# Reading a nanobody interface with a DUF4440 protein

The target is a DUF4440 domain-containing protein from Actinomycetes.

Target sequence: MTAREEVVRHHRVIERWLSGEPGQEFAEFERAHADAFTLTGPDGRTLEREQVMRQVRDLRGAAPGLRIEIRDVRVVAESGPLLVAAYQEWQEGGARRSTVVFRRAGEELRWLHLQETWLNPPA

Starting nanobody, numbered sequentially along the chain: QVQLVESGGGLVQAGDSLRLSCAASGRTSSINVMAWFRQAPGKEREFVAAIDWRSGKQYYADSVRGRFTISKDNAKNTVNLRMNSLKSEDTAIYYCAAAKGGGNIWFIFPNNYDYWGQGTQVTVSS

The predicted pose of the binder on its target:
């Protein structure tokens, strides 16, 4: 599993969950995240794994018609079990630049930390 | 600046209905999305519903879809949340929020909102 493949796969999972596509399981989203996962958003606030899982679980179908496009995935560094990648997430109404720290788990990459900023900040 | 003031909270019985209102004042022309979040004791603030101010498109958390309705009143710069079939699990402080920025996925997360009200308590007894 390459970083690009995992970034794309993961955003397809959340896209299907939030748009309400039948058959998408929350467990697939949840399983992608390491136990110590944290998310820092553009406002600088950091959420713990359980906070993220609880929020996203309750949002099935909250965004009908959601489409997420991933651009410019780049591996920043690799060392031992860690891989750091950067990418852009594009949606209607805006884009974010993201940095992710992955932890390798066999052939899979687990999301350990995600930090995002606005690519085009709101006015 | 924008100020948001919630009203309409209270104590009700399970199965009852309640209507919350949020009045926006100040430089409201910059607002693109208004939303309701809620926070139960010991938990983080969670998304309830949002409305795109321009289009009127509505968004709901799964736990409230079919029971709650968000609506707007452009003349009064007010957003409303009509809550039907209330459950004890709906007990929380309900917060109104407004954002200058748009984007469908990002409005469901609290860290994307620029303005917050002080909250109104909703308590649902069994």
């Amino acid at each position: 599993m390459t970083a690009r493949e995992e970034v794309v796969r993961h955003h397809r999972v959340i896209e299907r969950w939030l748009s309400g596509e039948p058959g998408q399981e929350f467990a697939e989203f949840e399983r992608a995240h390491a136990d110590a996962f944290t998310l820092t958003g553009p406002d600088g606030r950091t959420l713990e794994r359980e906070q993220v899982m609880r929020q996203v679980r309750d949002l099935r179908g909250a965004a009908p018609g959601l489409r997420i496009e991933i651009r410019d995935v780049r591996v920043v560094a690799e060392s031992g079990p860690l891989l750091v990648a950067a990418y852009q997430e594009w949606q209607e109404g805006g884009a974010r630049r993201s940095t992710v720290v992955f932890r390798r788990a066999g052939e899979e990459l687990r999301w350990l930390h995600l930090q995002e900023t606005w690519l085009n900040p709101p006015a | 600046q924008v100020q948001l003031v919630e009203s309409g909270g209270g104590l009700v019985q399970a199965g009852d209905s309640l209507r919350l209102s949020c009045a926006a004042s100040g430089r409201t022309s910059s607002i693109n999305v208004m939303a309701w979040f809620r926070q139960a004791p010991g938990k983080e603030r969670e998304f309830v519903a949002a409305i795109d101010w321009r289009s009127g498109k509505q968004y709901y958390a799964d736990s409230v879809r079919g029971r709650f309705t968000i609506s707007k009143d452009n003349a009064k710069n007010t957003v409303n949340l009509r809550m039907n079939s209330l459950k004890s699990e709906d007990t929380a402080i309900y917060y109104c929020a407004a954002a200058k920025g748009g984007g469908n996925i990002w409005f469901i997360f609290p860290n994307n909102y620029d303005y917050w009200g002080q909250g109104t308590q909703v308590t649902v007894s069994s």

All structures and effects described here come from computation, not from experiment.

## The CDR3 loop and its neighbors

In the starting design, the first parent sequence, binder Asn111 rests against target Asp43 and Arg45. What is Asn111Glu likely to do to binding?

Likely diminish it, so the change is dropped. The variant cannot be placed reliably on the target. Glutamate might seem a good partner for target Arg45, but it also brings negative charge near Asp43, which may be the greater cost.

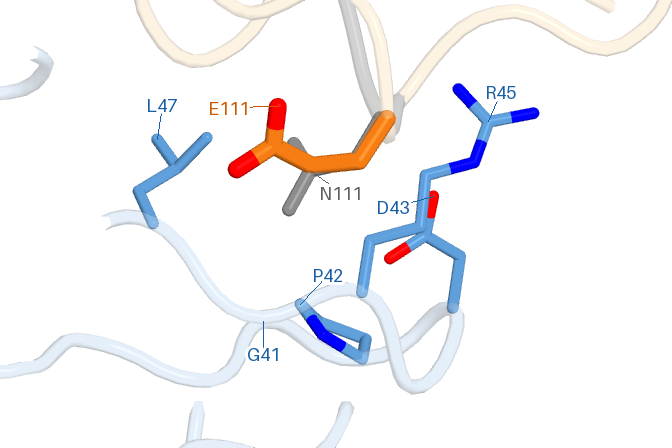
Asn111Glu laid onto the earlier pose near target Asp43 and Arg45, with the old side chain gray, the new one orange and target residues blue. These views use one predicted model apiece and draw its polar contacts as dashes; some don't hold up in repeat predictions, and the text doesn't count them.

Binder Lys100 has no consistent partner, while Phe109 lies against target Val56. Would Lys100Tyr/Phe109Tyr disrupt binding?

Yes, binding is predicted to suffer, and neither change is kept. No dependable pose emerges. A hydroxyl at position 109 may be unwelcome beside a nonpolar valine, but this step cannot separate the two tyrosines.

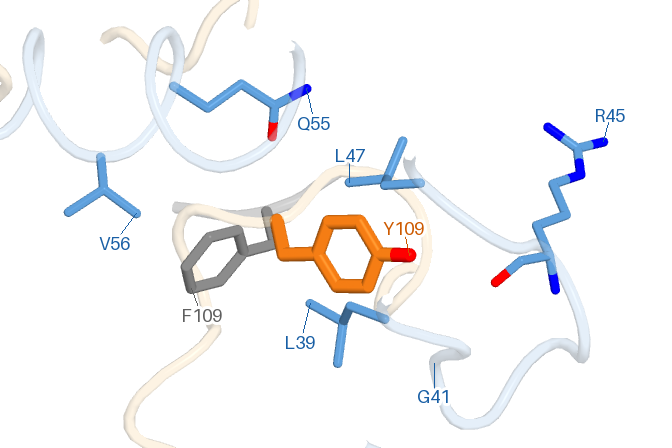
Phe109Tyr, shown with target Leu39, Leu47, Gln55 and Val56.

Binder Ile105 touches target Leu18, Leu66 and Gln91, and its backbone hydrogen-bonds to Gln91. Does the Ile105Asn variant weaken or strengthen the association?

The prediction is that it weakens it, and the parent sequence stands. The variant's placement is uncertain. An amide among leucines would probably give up hydrogen bonds to water without finding replacements.

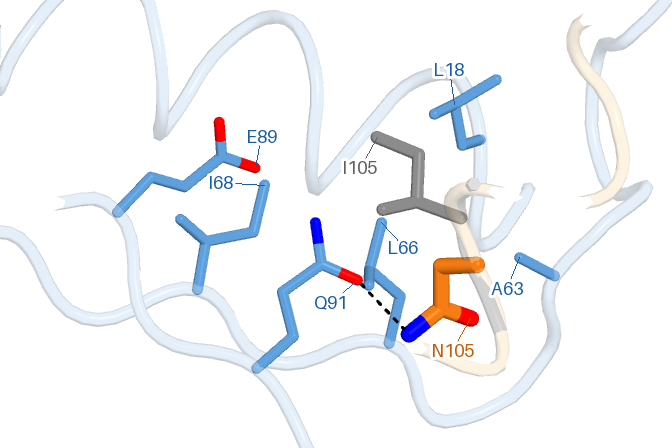
Ile105Asn, shown with target Leu18, Leu66 and Gln91.

Binder Lys100 still lacks a steady contact. In which direction does Lys100Arg push binding?

Nowhere; predicted binding stays about level, and the change is not adopted. The arginine reaches target Pro122, and binder Asn104 and Ile105 pick up target Leu66 and Ile14, respectively. Meanwhile, binder Glu44 leaves target Gln51, and binder Arg65 loses its hydrogen bond to the target's Arg60 backbone. The gains and losses may simply cancel.

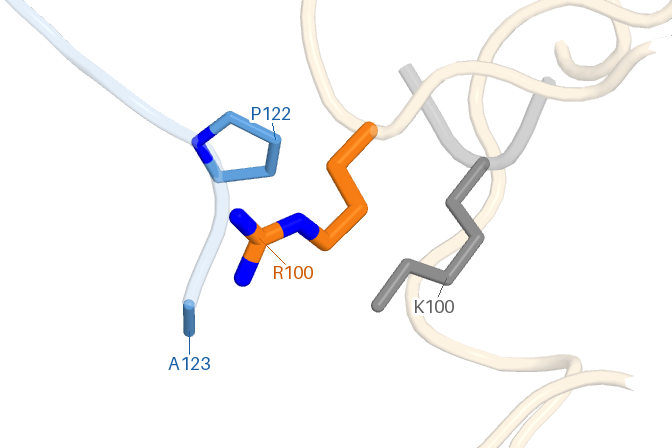
Lys100Arg, shown with target Pro122 and Ala123.

Binder Tyr59, in CDR2, sits against target Ala63, and Asn111 against target Asp43 and Arg45. In the computational model, does Tyr59Phe/Asn111Pro tighten or loosen the complex?

Neither; the modelled complex is about as stable as before, and the parent sequence is retained. Phe59 keeps the Ala63 contact, suggesting that the ring matters more than the hydroxyl. Pro111 touches target Arg45 and Leu47 and forms a backbone-to-backbone hydrogen bond with Asp43. Binder Phe109 gains target Leu47, while Ile108 loses target Leu18. A compact, uncharged residue seems acceptable at 111.

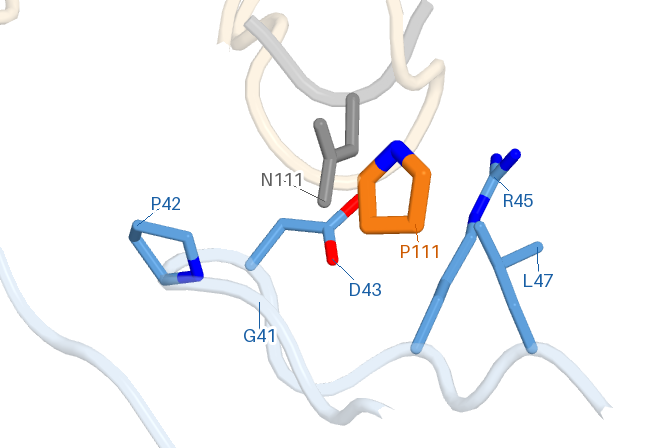
Asn111Pro, shown with target Asp43, Arg45 and Leu47.

Binder Lys100 is unpartnered, and Ile105 meets target Leu18, Leu66 and Gln91. What is Lys100Arg/Ile105Ala likely to do to binding?

Likely enhance it, and both changes enter the parent sequence. Arg100 reaches target Pro122, while Ala105 keeps Leu66 and the backbone hydrogen bond to Gln91. Binder Ile108 gains target Ala62 and Phe109 gains target Leu59, though Asn112 loses its hydrogen bond to target Arg96. Since Lys100Arg alone makes little difference, the alanine probably matters, perhaps together with the arginine. A smaller side chain that is still nonpolar may let the loop settle closer.

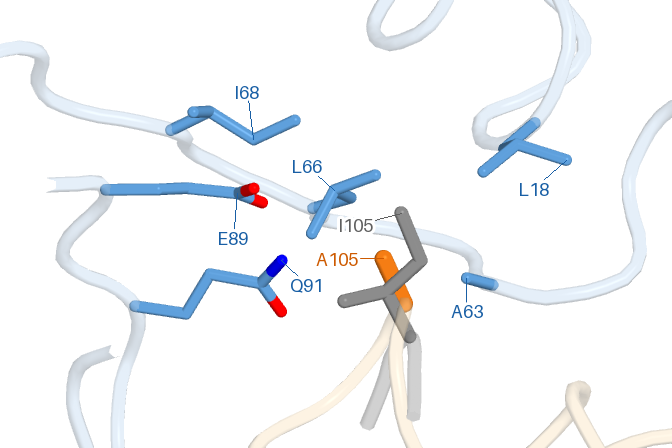
Ile105Ala, shown with target Leu18, Leu66 and Gln91.

## The target's strands and the patch around Val56

Binder Tyr59 now touches target Ala62 and Ala63. Binder Trp106 spreads across target Glu89, Gln91, Gly94, Ala95, Arg96 and Trp118. Would Tyr59Arg/Trp106Arg disrupt binding?

Yes, predicted binding falls sharply, and the pair is discarded. The model finds no convincing arrangement. Two aromatic surfaces give way to flexible, charged chains, and either could be responsible.

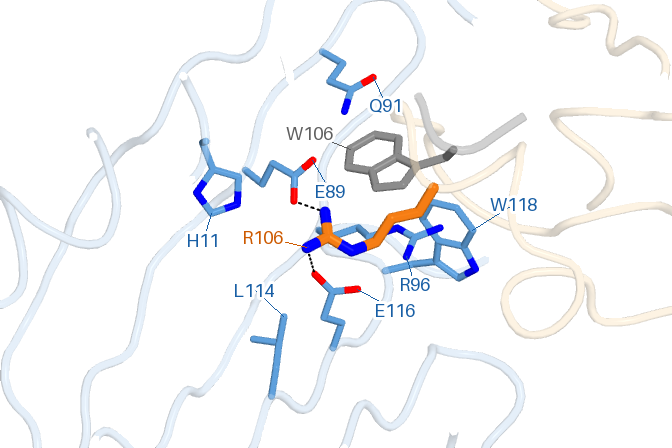
Trp106Arg, shown with target Glu89, Gln91, Arg96 and Trp118.

Binder Phe109 lies against target Val56 and Leu59. Does the Phe109Leu variant weaken or strengthen the association?

It weakens the predicted association, so phenylalanine stays. The leucine meets target Leu47 and Gln55 instead, and binder Ile108 loses target Ala62. New hydrogen bonds, from the binder's Arg45 backbone to target Gln55 and from Trp106 to target Glu89, apparently do not compensate. In this version of the loop, leucine may be unable to cover the surface that the ring does.

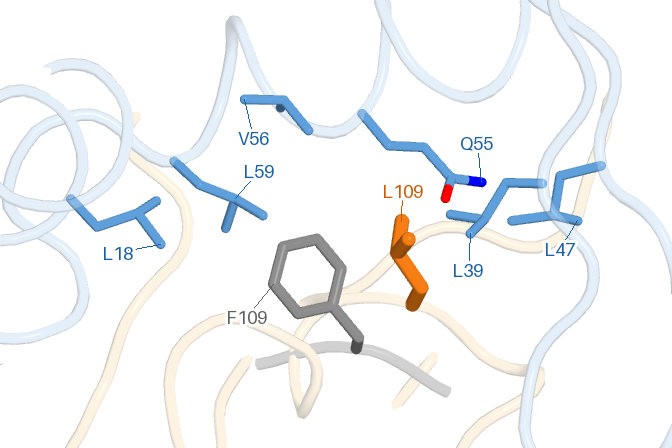
Phe109Leu, shown with target Leu47, Gln55, Val56 and Leu59.

Binder Trp106 spans the target surface from Glu89 and Gln91 to Arg96 and Trp118. In which direction does Trp106Arg alone push binding?

Downward, the model predicts, and it is not kept. Again the pose is unresolved. Arginine could in principle pair with Glu89, but it lacks the broad rings of tryptophan and may be repelled by Arg96. The drop is smaller than with Tyr59Arg included, suggesting that the change at 59 carries its own cost.

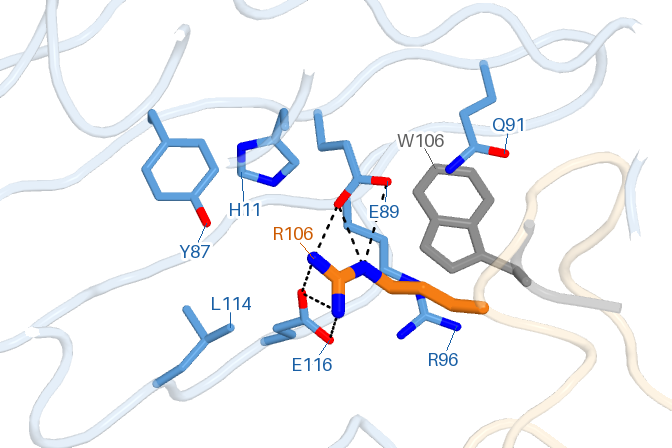
Trp106Arg, shown with target Glu89, Gln91, Arg96 and Glu116.

With binder Trp106 still on that same surface, does Trp106Gln tighten or loosen the modelled complex?

It loosens the modelled complex greatly, and tryptophan remains. No trustworthy pose is found. Glutamine is uncharged, so repulsion cannot explain both substitutions. The likelier common cause is loss of a large aromatic surface.

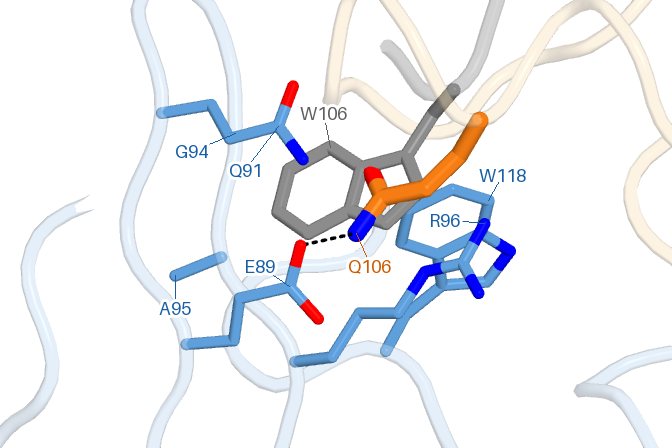
Trp106Gln, shown with target Glu89, Gln91, Arg96 and Trp118.

Binder Gly103 only grazes target Gln91 and Glu92, while Phe109 rests on target Val56 and Leu59. What is Gly103Pro/Phe109Leu likely to do to binding?

Likely enhance it, and the pair joins the parent sequence. The nanobody shifts on the target. Pro103 only brushes target Leu66, Gln91 and Glu92, and Leu109 settles against Leu47, Val52 and Gln55. Binder Arg100 gains target Trp118, and the backbones of binder Gly102 and Arg45 hydrogen-bond to target Gly93 and Gln55, respectively. Binder Asp62 and Ser63 lose their hydrogen bonds to target Asp58.

Because Phe109Leu alone lowers predicted binding, the proline appears to make the difference, possibly by restricting the loop to a shape that suits leucine. Proline is not tested alone.

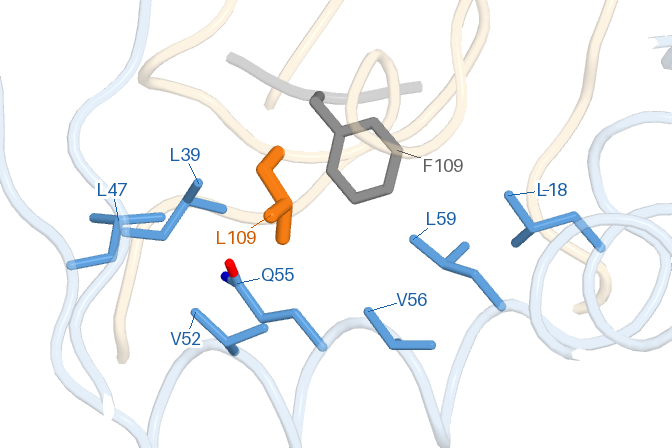
Phe109Leu, shown with target Leu47, Val52 and Gln55.

In the shifted pose, binder Ile108 touches target Val56 and Leu59. Would Ile108Leu disrupt binding?

No, it enhances predicted binding and is carried forward. Leu108 keeps Leu59, its neighbor Leu109 takes up Val56, and binder Glu44 gains a hydrogen bond to target Gln55. Leucine is as large as isoleucine but branches farther from the backbone, which may let the neighboring side chains fit this helix better.

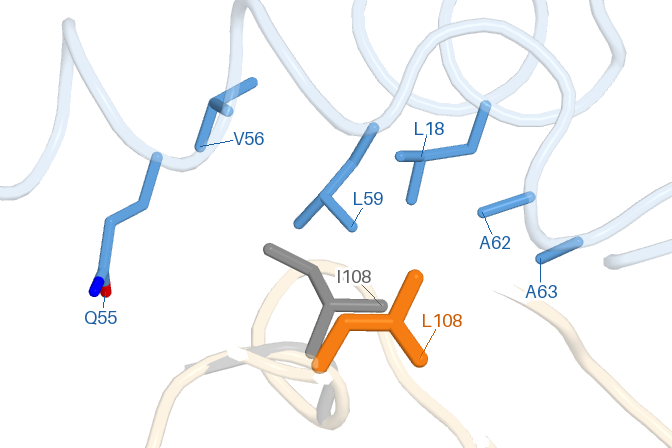
Ile108Leu, shown with target Gln55, Val56 and Leu59.

## Around target Arg45

The backbone of binder Pro110 hydrogen-bonds to target Arg45. Does the Pro110Arg variant weaken or strengthen the association?

It is predicted to weaken it severely, and proline stays. The new arginine lies close to the positive charge of target Arg45, and binder Glu44 no longer rests against target Gln55. Repulsion is a plausible cause, perhaps compounded by losing proline's rigidity.

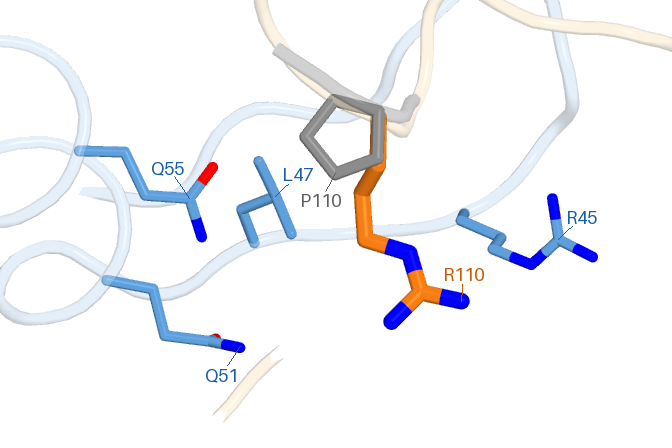
Pro110Arg, shown with target Arg45, Leu47 and Gln55.

Binder Asn111 now hydrogen-bonds to the backbone of target Leu39 and Arg45, and nestles against Gly41, Arg45 and Leu47. In which direction does Asn111Glu push binding here?

Steeply downward in the prediction, so it is dropped again. The variant has no well-defined pose. Asparagine's amide can donate hydrogen bonds to backbone oxygens, which a carboxylate cannot. Proline, tolerated in the earlier pose, cannot either, so glutamate's charge and length probably count too.

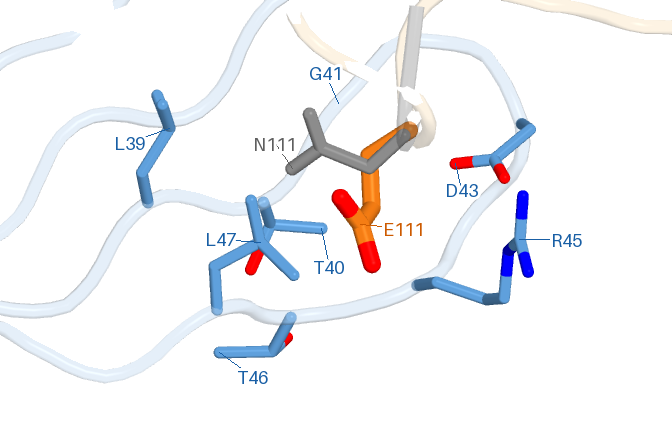
Asn111Glu laid onto the earlier pose, with target Leu39, Gly41, Asp43, Arg45 and Leu47.

## The CDR3 tip and its flanks

Binder Asn104 hydrogen-bonds to target Glu89, Arg96 and Glu116. In the computational model, does Asn104Gly tighten or loosen the complex?

It tightens the modelled complex and becomes part of the parent sequence. Gly104 makes only faint contact with target Leu66, Ile68, Glu89, Gln91 and Arg96, but binder Trp106 gains target Ile14 and Phe107 gains target Leu66. Glycine may allow a turn that seats these aromatic neighbors better, outweighing the lost hydrogen bonds.

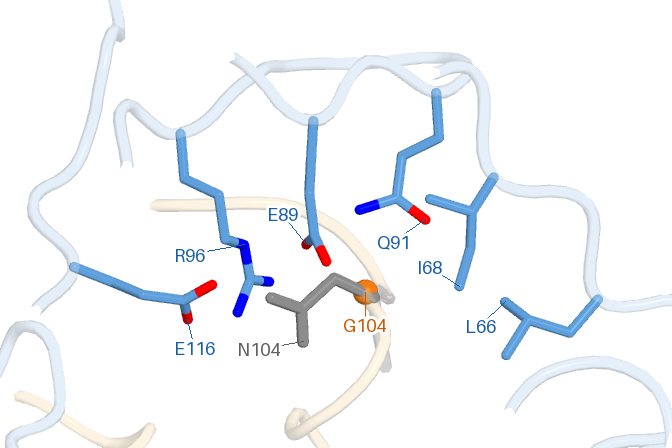
Asn104Gly, shown with target Glu89, Arg96 and Glu116.

Binder Ala105 now touches target Ile14, and Leu109 lies against target Leu47 and Val56. What is Ala105Thr/Leu109Glu likely to do to binding?

Likely diminish it greatly, and neither change is kept. The pose moves. Thr105 touches target Leu18 and Leu66 and hydrogen-bonds to Gln91, while Glu109 forms a salt bridge with target Arg96. Binder Glu44 and Arg45 lose contacts with target Gln55, Ala99 leaves target Trp118, and binder Glu46 approaches the like-charged target Asp58. Taking a leucine out of a nonpolar patch is a plausible cause, although threonine may share the blame.

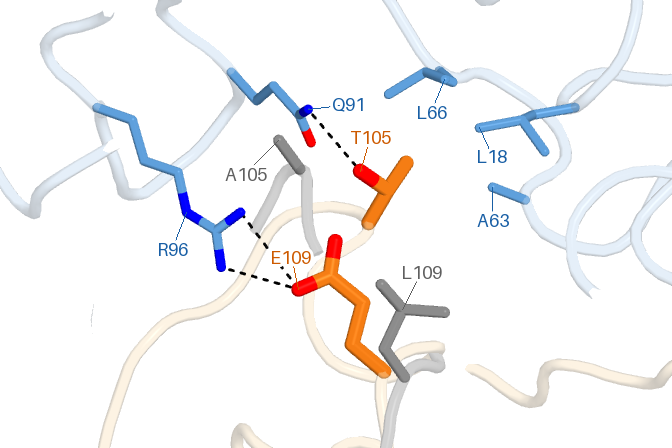
Ala105Thr/Leu109Glu, with the old binder laid onto the new pose beside target Leu18, Leu66, Gln91 and Arg96.

## What this target wants

The best design carries Lys100Arg/Gly103Pro/Asn104Gly/Ile105Ala/Ile108Leu/Phe109Leu. Its interface is modelled with confidence, and its predicted binding is far better than that of the starting design.

Final sequence: QVQLVESGGGLVQAGDSLRLSCAASGRTSSINVMAWFRQAPGKEREFVAAIDWRSGKQYYADSVRGRFTISKDNAKNTVNLRMNSLKSEDTAIYYCAAARGGPGAWFLLPNNYDYWGQGTQVTVSS

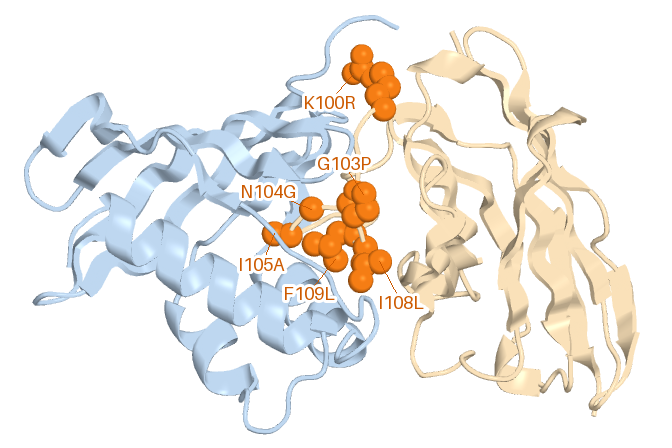
The whole final complex, with the target pale blue, the binder pale orange and side chains that differ from the start as orange spheres.

The predictions favor a nonpolar stretch of CDR3. Position 106 prefers tryptophan, which ends up against target Ile14, Phe29, Leu39 and Leu114. Beside it, a small Ala105 meets target Ile14, and Phe107 covers target Ala63 and Leu66. Leucine suits 108, against target Leu18 and Leu59. It also suits 109, against Leu47 and Val56, but is favored there only in the company of Pro103.

Loop shape appears to matter as well, with proline favored at 103, glycine at 104 and proline at 110. A compact, neutral Asn111 bonds to the target backbone, while Arg100 leans on target Trp118. Outside CDR3, an aromatic residue at 59 lies against target Ala63. Framework Glu44, never varied, pairs with target Arg54 and Gln55.

The predictions disfavor polar replacements for Trp106, positive charge at 110 and glutamate at 111. Variants with polar side chains at 105 or 109 also fare worse, though mostly in paired changes. A new salt bridge or hydrogen bond is no guarantee of stronger predicted binding if it comes at the expense of the nonpolar fit.